The target was the Transcobalamin-like C-terminal domain-containing protein from Loigolactobacillus.

Target sequence: MQKLVKITTIFTLSVGLLGASAQPVAAAKAKTVKAQITLTVDHKKVSTKKVTTTSKQTLMKVMKQHYQIKEDNGMITAINGHKQNTKAQKYWLYKINGKDATKGAAATYLKNNDKVSFTLNASK

Starting nanobody, numbered sequentially along the chain: QVQLVETGGGLVQPGGSLRLSCTASGFPLRLFSTTWYRQAPGKQRELVAVIGRGGDGTNYTDSVRGRFTISRDNTKNMVYLQMNSLKPEDTAVYYCNVLGYESWGQGTQVTVSS

A model of the two together, with the target as the first chain:
């Protein structure tokens, strides 16, 4: 039978002396982030979602939490069944606040009020 | 299969030059910022150079600035590292990568030795 002493020890190690409160160190490092994610396929918007995440979660993790994602080592290859096509040079790319992203979603973190637009396009 | 491939390494004397090449299969390297890294035996992999997808935004680690030049040819889907004035401390396996890509290729060995 577990004792409250074990629970108190866990709280002291993780949240300081007060015990029952949230973990202040994690809260001080992780900030709440609200963002909007839009998917466009063949020039037609197919989804818009407002998401809540933290400053410590990558865009890839956020995408996996809200969409059906296929990826190959951090490069997104399908979203909600819409697959990229290498022969047609049709790729999933994204912009943040209107600017093209130049790195994969697994290396990208969102800031509060970011507008993220994923687009499945034929390239150039 | 998404894969990055490095070529152009070899054995060279101090003061010599080499040109490394980077290409990709399964994704369009020309659409991404690309980074060269290197790893010497027993050391952590370190950043060497970065280039933006338009050929701008180049930057270098201090130990190679002025000696190495990163460049790209997007019509060939290639990124290059021109290495001049090579020193023994440049001896390493060199890798190209895209930030957020979670795998590494075999790299290409550069050995600077008399």
């Amino acid at each position: 039978m577990q004792k409250l002493v074990k629970i108190t020890t866990i709280f002291t190690l993780s949240v300081g002396l007060l015990g029952a409160s949230a973990q202040p160190v994690a809260a001080a490092k992780a900030k709440t982030v609200k963002a909007q994610i839009t998917l466009t396929v063949d020039h037609k918007k197919v989804s818009t979602k407002k998401v809540t995440t933290t400053s410590k979660q990558t865009l890839m993790k956020v995408m996996k939490q809200h969409y059906q994602i296929k990826e190959d080592n951090g490069m997104i290859t399908a979203i909600n069944g819409h697959k990229q096509n290498t022969k047609a040079q049709k790729y999933w790319l994204y912009k943040i606040n209107g600017k093209d992203a130049t790195k994969g979603a697994a290396a990208t973190y969102l800031k509060n009020n970011d507008k993220v637009s994923f687009t499945l396009n034929a390239s150039k | 299969q998404v894969q990055l491939v490095e070529t152009g390494g070899g054995l060279v004397q101090p003061g010599g030059s080499l040109r490394l090449s980077c290409t990709a299969s399964g994704f369009p390297l020309r659409l991404f910022s690309t980074t060269w890294y290197r790893q010497a035996p027993g050391k952590q992999r370190e950043l060497v150079a970065v280039i933006g997808r338009g050929g701008d935004g180049t930057n270098y680690t201090d130990s190679v600035r002025g000696r190495f030049t990163i460049s790209r040819d997007n019509t060939k889907n290639m990124v290059y590292l021109q290495m001049n004035s090579l020193k023994p401390e440049d001896t390493a396996v060199y890798y190209c990568n895209v930030l957020g890509y979670e795998s590494w290729g075999q790299g290409t060995q550069v050995t600077v030795s008399s």

Every structure and binding effect described here was computed, and however reasonable they seem, none was measured.

The first variant put isoleucine in place of the binder's Ser33, in CDR1, and serine in place of its Tyr101, in CDR3. It was predicted to weaken binding relative to the starting design, which remained the incumbent, or best design so far. Neither molecule could be placed reliably on the target, so contacts offered no explanation.

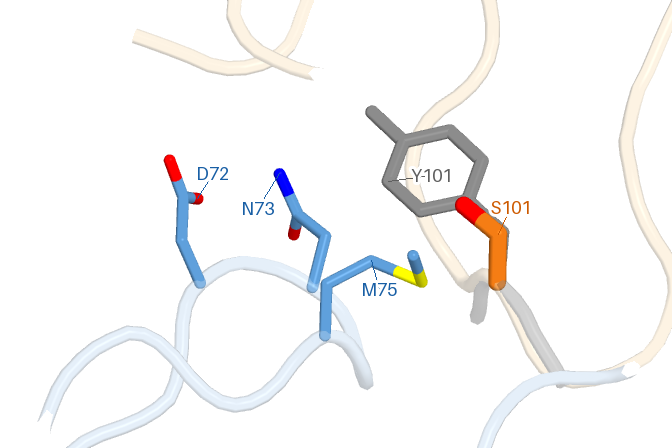
Serine in place of binder Tyr101 near target Asp72, Asn73 and Met75, with the old side chain gray, the new one orange and target residues blue. Only one of the repeated predictions is pictured each time, with dashes for its possible hydrogen bonds; the text goes by what most predictions agree on, which may be fewer bonds.

Tryptophan in place of Pro28 in the binder's CDR1, with tyrosine in place of Ser103 in CDR3, was expected to hurt. Both mutations added aromatic bulk, but the binding mode stayed uncertain, and neither was kept.

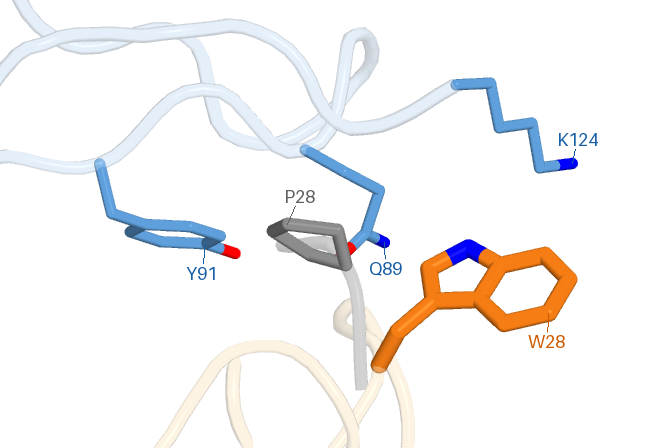
Tryptophan in place of binder Pro28, with target Gln89, Tyr91 and Lys124.

With serine in place of Arg30 in CDR1 and tyrosine in place of Leu99 in CDR3, the nanobody was a poorer predicted binder. Again there was no dependable model of the complex to interpret, and the starting design stood.

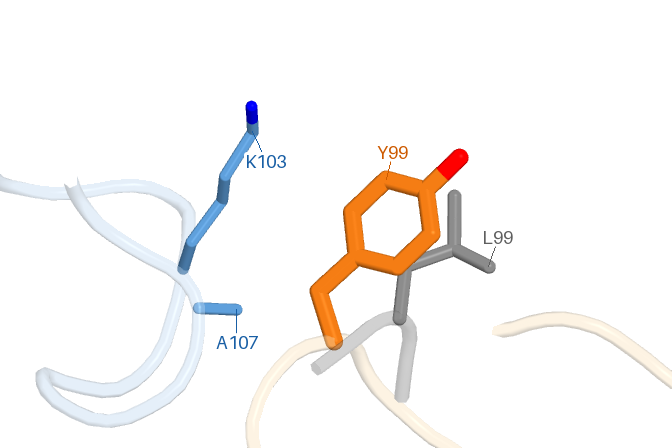
Tyrosine in place of binder Leu99 near target Lys103 and Ala107, with the old binder superimposed on the new pose.

Tyrosine in place of Phe32 in CDR1 and arginine in place of Glu102 in CDR3 were predicted to strengthen binding, and this variant became the incumbent. A well-defined pose emerged, in which the binder's Tyr32 rested against target Met75 and Lys103. Its Arg102 formed a salt bridge with target Glu71, packed against Asn73 and Gly74, and shared a backbone hydrogen bond with Asn73. The charge reversal plausibly suited Glu71, despite the target's positive Lys64 nearby, but the two mutations could not be credited separately.

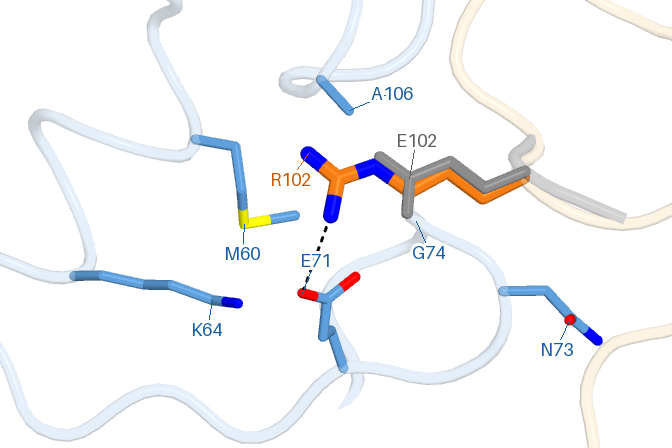
Arginine in place of binder Glu102, with target Lys64, Glu71, Asn73 and Gly74.

Proline in place of the binder's Leu31, in CDR1, was predicted to boost binding greatly and was carried forward. The leucine had packed against target Leu93, whereas proline only grazed Leu93, Ala101 and Thr102. The pose shifted, and the binder's Tyr32 gained contact with target Thr102. Because proline restricts the backbone, the benefit may have come from shaping the loop to present its neighbor.

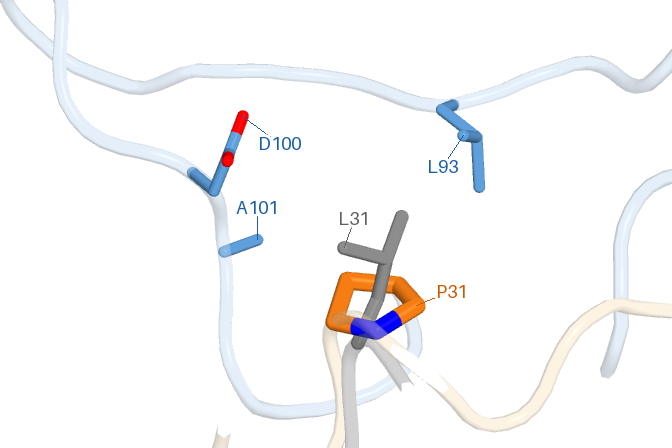
Proline in place of binder Leu31, with target Leu93, Asp100 and Ala101.

The next variant, with aspartate in place of Ser33 and phenylalanine in place of Tyr101, was a better predicted binder and took over as incumbent. Asp33 kept the serine's backbone hydrogen bond to target Thr102 and also packed against that residue. Phe101, like the tyrosine, lay against target Asn73 and Met75. Elsewhere, the binder's Val98 reached Met75, and its Val2 and Arg102 added contacts with Asn73, although Ser103 stopped packing there. The interface seemed to fit more closely, through either mutation or both.

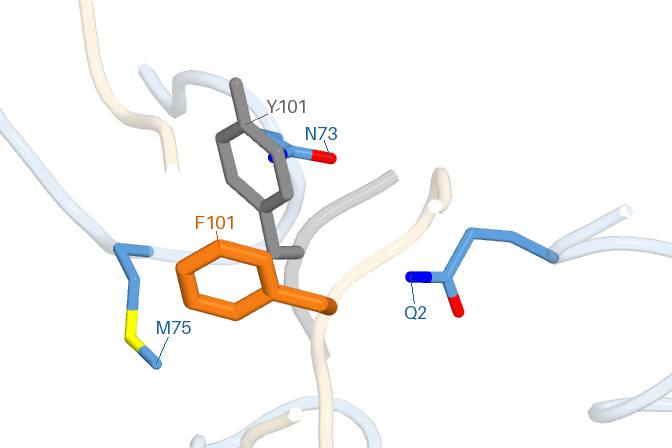
Phenylalanine in place of binder Tyr101, with target Gln2, Asn73 and Met75.

Alanine in place of Gly57 in CDR2, with valine in place of Leu99 in CDR3, was predicted to be tolerated without a clear gain, so the incumbent stayed. Binder position 57 had no lasting contact either way. Valine preserved the leucine's packing against target Lys103 and its backbone hydrogen bond with Gly104, suggesting that a shorter aliphatic side chain sufficed.

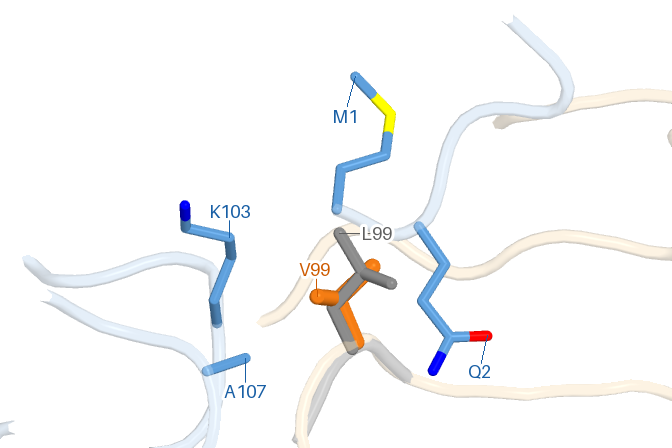
Valine in place of binder Leu99, with target Lys103 and Ala107.

Proline in place of Val98 and methionine in place of Ser103, both in CDR3, were predicted to be severely damaging and were discarded. Position 98 lost its contact with target Met75, and methionine gave up the serine's hydrogen bonds to target Asn73. In the shifted pose, the binder's Phe101 picked up target Gly74 and Gly104, but its Val2 lost hydrogen bonds to Asp72 and Asn73. Proline lacks a backbone NH and methionine a hydroxyl, so either could have unsettled this network.

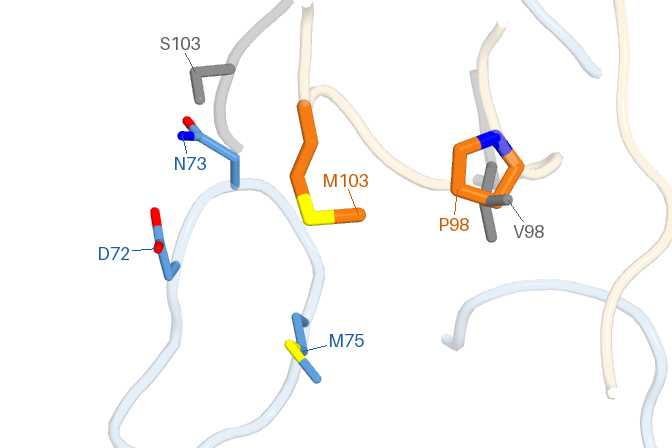
Proline in place of binder Val98 and methionine in place of Ser103 near target Asp72, Asn73 and Met75, with the old binder superimposed on the new pose.

Alanine in place of both Arg53 and Gly57, in CDR2, was expected to help, and the variant became the incumbent. Arg53 had formed a salt bridge with target Asp100 and packed against Thr102, while neither alanine touched the target consistently. The contacts therefore did not explain the gain. Ala57 had appeared earlier in a neutral pair, which hinted that removing the arginine mattered more, without establishing it.

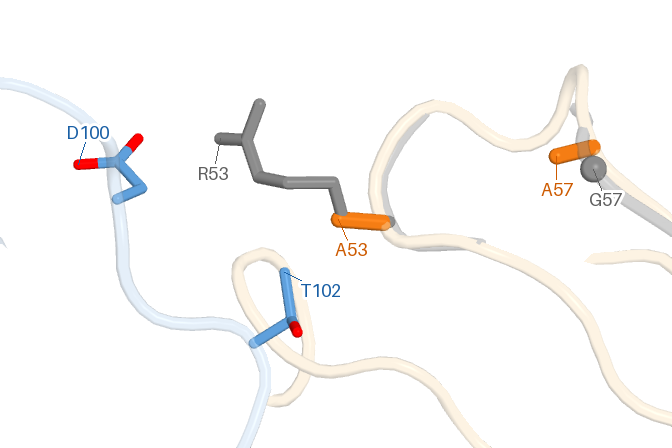
Alanine in place of binder Arg53 and Gly57, with target Asp100 and Thr102.

Glutamine in place of Tyr32, combined with tyrosine in place of Phe101, was predicted to diminish binding sharply, and both were dropped. The binder's Tyr32 had spanned target Met75, Leu93, Thr102 and Lys103; glutamine held only the last two, leaving the hydrophobic pair. Tyr101 kept the phenylalanine's partners, but the pose moved, and the binder's Val2 lost target Asn73 while Val98 lost Met75. The missing ring at position 32 was a likely contributor.

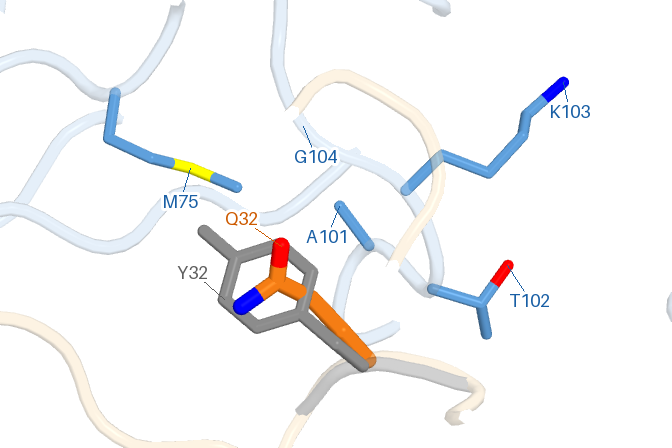
Glutamine in place of binder Tyr32 near target Met75, Thr102 and Lys103, with the old binder superimposed on the new pose.

Tyrosine in place of Pro28 and serine in place of Phe101 made a much poorer predicted binder, leaving the incumbent unchanged. Tyr28 retained the proline's packing against target Tyr91 and Leu93 and added hydrogen bonds to Ser123 and the backbone of Gln89. Ser101, however, touched target Met75 but no longer Asn73. The pose shifted, costing the binder's Val98 its Met75 contact and Arg102 a hydrogen bond to Asn73. The new bonds apparently could not offset the disturbance around CDR3.

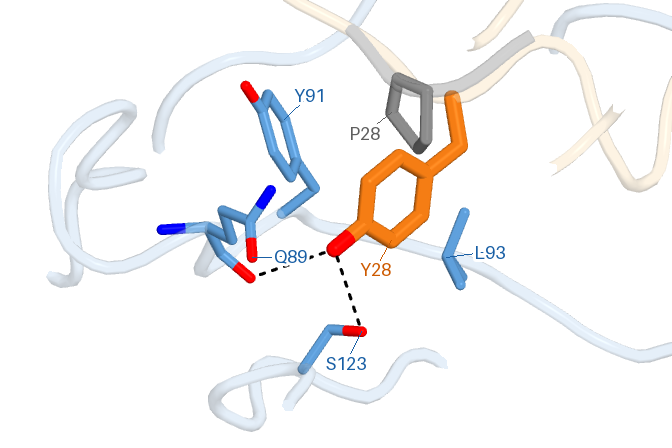
Tyrosine in place of binder Pro28, with target Gln89, Tyr91, Leu93 and Ser123.

On its own, threonine in place of the binder's Tyr32 was predicted to weaken binding greatly, and it was not kept. The short side chain merely brushed target Thr102 and no longer reached Met75, Leu93 or Lys103. The binder's Val2, Val98 and Arg102 also lost contacts. This single mutation isolated position 32 and suggested that its ring supported the surrounding interface.

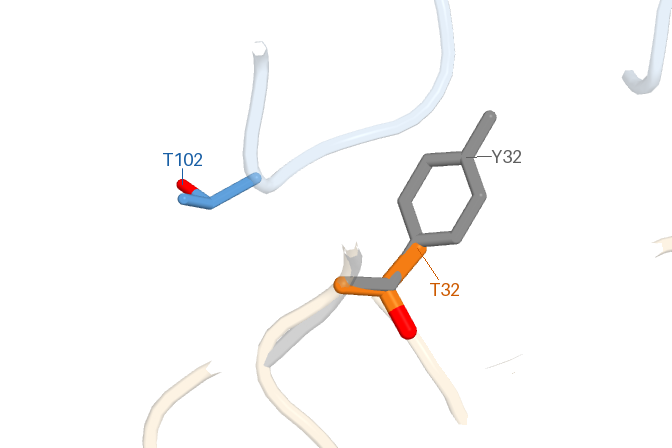
Threonine in place of binder Tyr32 near target Thr102, with the old binder superimposed on the new pose.

Aspartate in place of the binder's Phe27, in CDR1, was expected to hurt badly and was rejected. The phenylalanine had packed against target Met75, and with aspartate no reliable pose remained. A small charged group was probably a poor partner for methionine, though the ring may also have supported the loop's own fold.

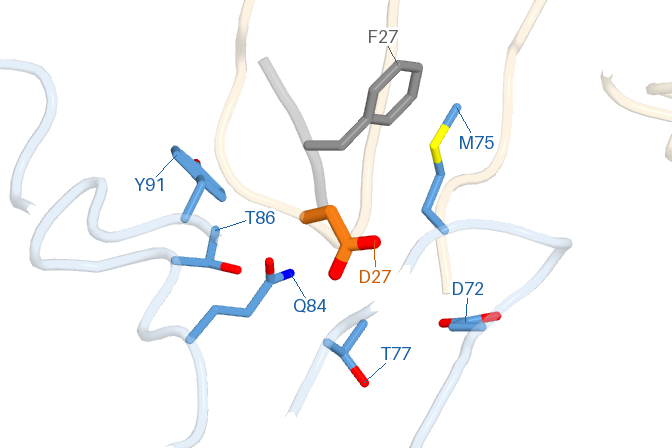
Aspartate in place of binder Phe27 near target Asp72, Met75 and Tyr91, with the variant superimposed on the earlier design's pose.

Alanine in place of Gly26 in CDR1 and phenylalanine in place of Gly100 in CDR3 were predicted to be highly damaging, so both glycines stayed. Gly26 had made a backbone hydrogen bond to target Gln84, and Gly100 had lightly touched target Asn73, Gly74, Gly104, Ala106 and Ala107. The variant could not be docked with confidence. A ring may not have fitted the close quarters at position 100, or either site may have needed glycine's backbone freedom.

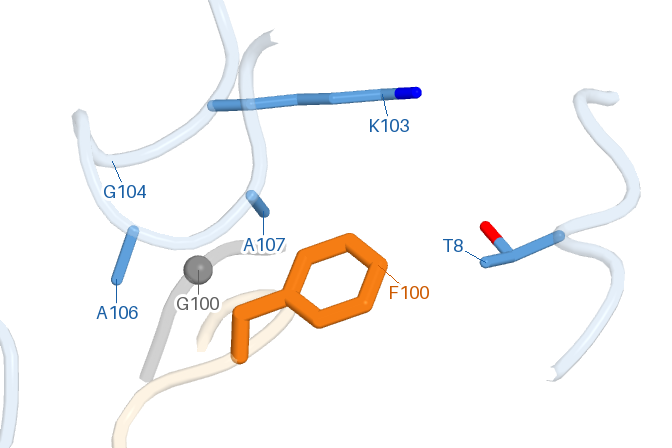
Phenylalanine in place of binder Gly100, with target Lys103, Gly104, Ala106 and Ala107.

Phenylalanine in place of Tyr32, with isoleucine in place of Asp33, was predicted to diminish binding and was set aside. Phe32 kept all the tyrosine's packing partners. Ile33 kept the packing and backbone hydrogen bond with target Thr102, but could not make the side-chain hydrogen bond that Asp33 had by then formed to it. The pose also shifted. That lost bond was a plausible cause, although a role for the tyrosine hydroxyl remained possible.

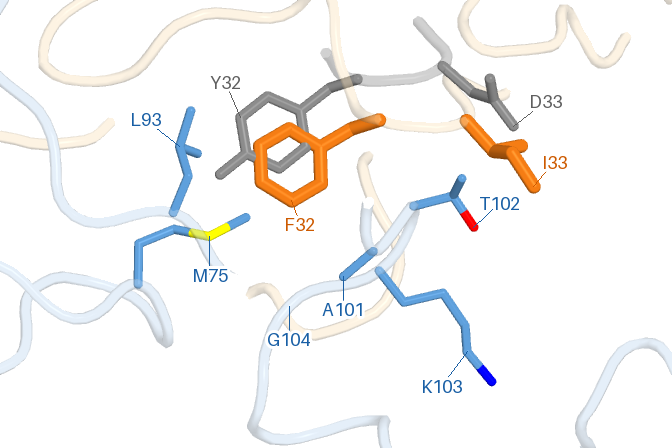
Phenylalanine in place of binder Tyr32 and isoleucine in place of Asp33, with target Met75, Leu93, Thr102 and Lys103.

A variant carrying glutamate in place of Gly26 and lysine in place of Tyr32 was a far poorer predicted binder and did not displace the incumbent. No trustworthy pose survived to replace the one in which Gly26 bonded to target Gln84 and Tyr32 covered Met75 and Leu93. Lysine would have brought a positive charge to that hydrophobic patch, beside target Lys103, but the glutamate could have contributed too.

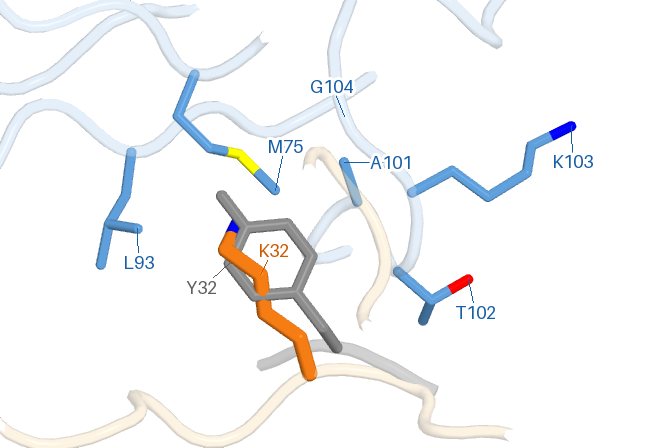
Lysine in place of binder Tyr32 near target Met75, Leu93 and Lys103, with the variant superimposed on the earlier design's pose.

Isoleucine in place of Pro28 and lysine in place of Arg102 were predicted to leave binding about the same, and the incumbent was retained. Ile28 packed against target Tyr91 and Leu93 as proline had. Lys102 reproduced the arginine's contacts, including the salt bridge with target Glu71. The binder's Pro31 gained packing on target Leu93 while its Val98 lost Met75. Both positions seemed to accept a substitute of similar chemistry.

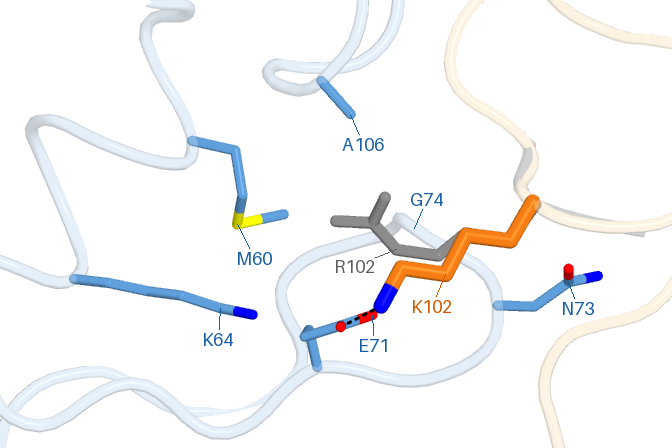
Lysine in place of binder Arg102, with target Lys64, Glu71, Asn73 and Gly74.

Asparagine in place of Gly26 and phenylalanine in place of Arg102 were predicted to weaken binding substantially, and neither was adopted. Asn26 kept the hydrogen bond to target Gln84 and added one to Thr86. Phe102 packed against target Asn73, Gly74 and Ala106 and removed the like-charge pairing with Lys64, but forfeited the Glu71 salt bridge. As the pose shifted, the binder's Val2 lost target Asn73 and Met75. Set beside the lysine variant, this suggested that positive charge mattered at position 102, although the effect of Asn26 was not separated.

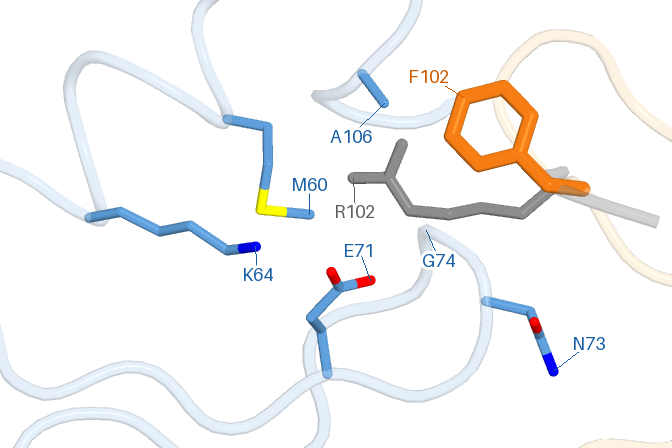
Phenylalanine in place of binder Arg102, with target Glu71, Asn73, Gly74 and Ala106.

The best design overall was the incumbent established by the two CDR2 alanines. It carried Pro31, Tyr32, Asp33, Ala53, Ala57, Phe101 and Arg102, had a confidently modelled interface, and was a far better predicted binder than the start.

Final sequence: QVQLVETGGGLVQPGGSLRLSCTASGFPLRPYDTTWYRQAPGKQRELVAVIGAGGDATNYTDSVRGRFTISRDNTKNMVYLQMNSLKPEDTAVYYCNVLGFRSWGQGTQVTVSS

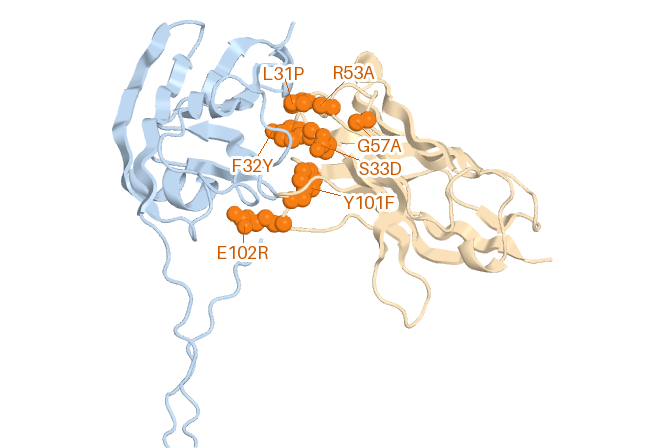
The whole final complex, with the target pale blue, the binder pale orange and side chains that differ from the start as orange spheres.

The predictions favored a binder that covered the target's hydrophobic Met75, Tyr91 and Leu93. Aromatic rings at binder positions 27, 32 and 101 met Met75, assisted by Val2 and Val98, with the firmest evidence for Phe27 and Tyr32. Proline or isoleucine served at position 28, and proline was strongly preferred to leucine at 31.

Around this patch, the favored designs anchored two target segments. Along Glu71 to Gly74, they offered arginine or lysine at binder position 102, a small polar serine at 103 and the backbone of Val2. Along Thr102 to Gly104, they offered aspartate at binder position 33 and leucine or valine at 99, both making backbone hydrogen bonds. CDR2 needed no steady contact.

The predictions argued against threonine at binder position 32 and aspartate at 27. From paired mutations, and so less certainly, they also disfavored other polar replacements for the rings, loss of the charge at 102, proline at 98, methionine at 103 and replacement of Gly26 or Gly100. Extra contacts at the rim did not rescue variants in which this central arrangement was disturbed.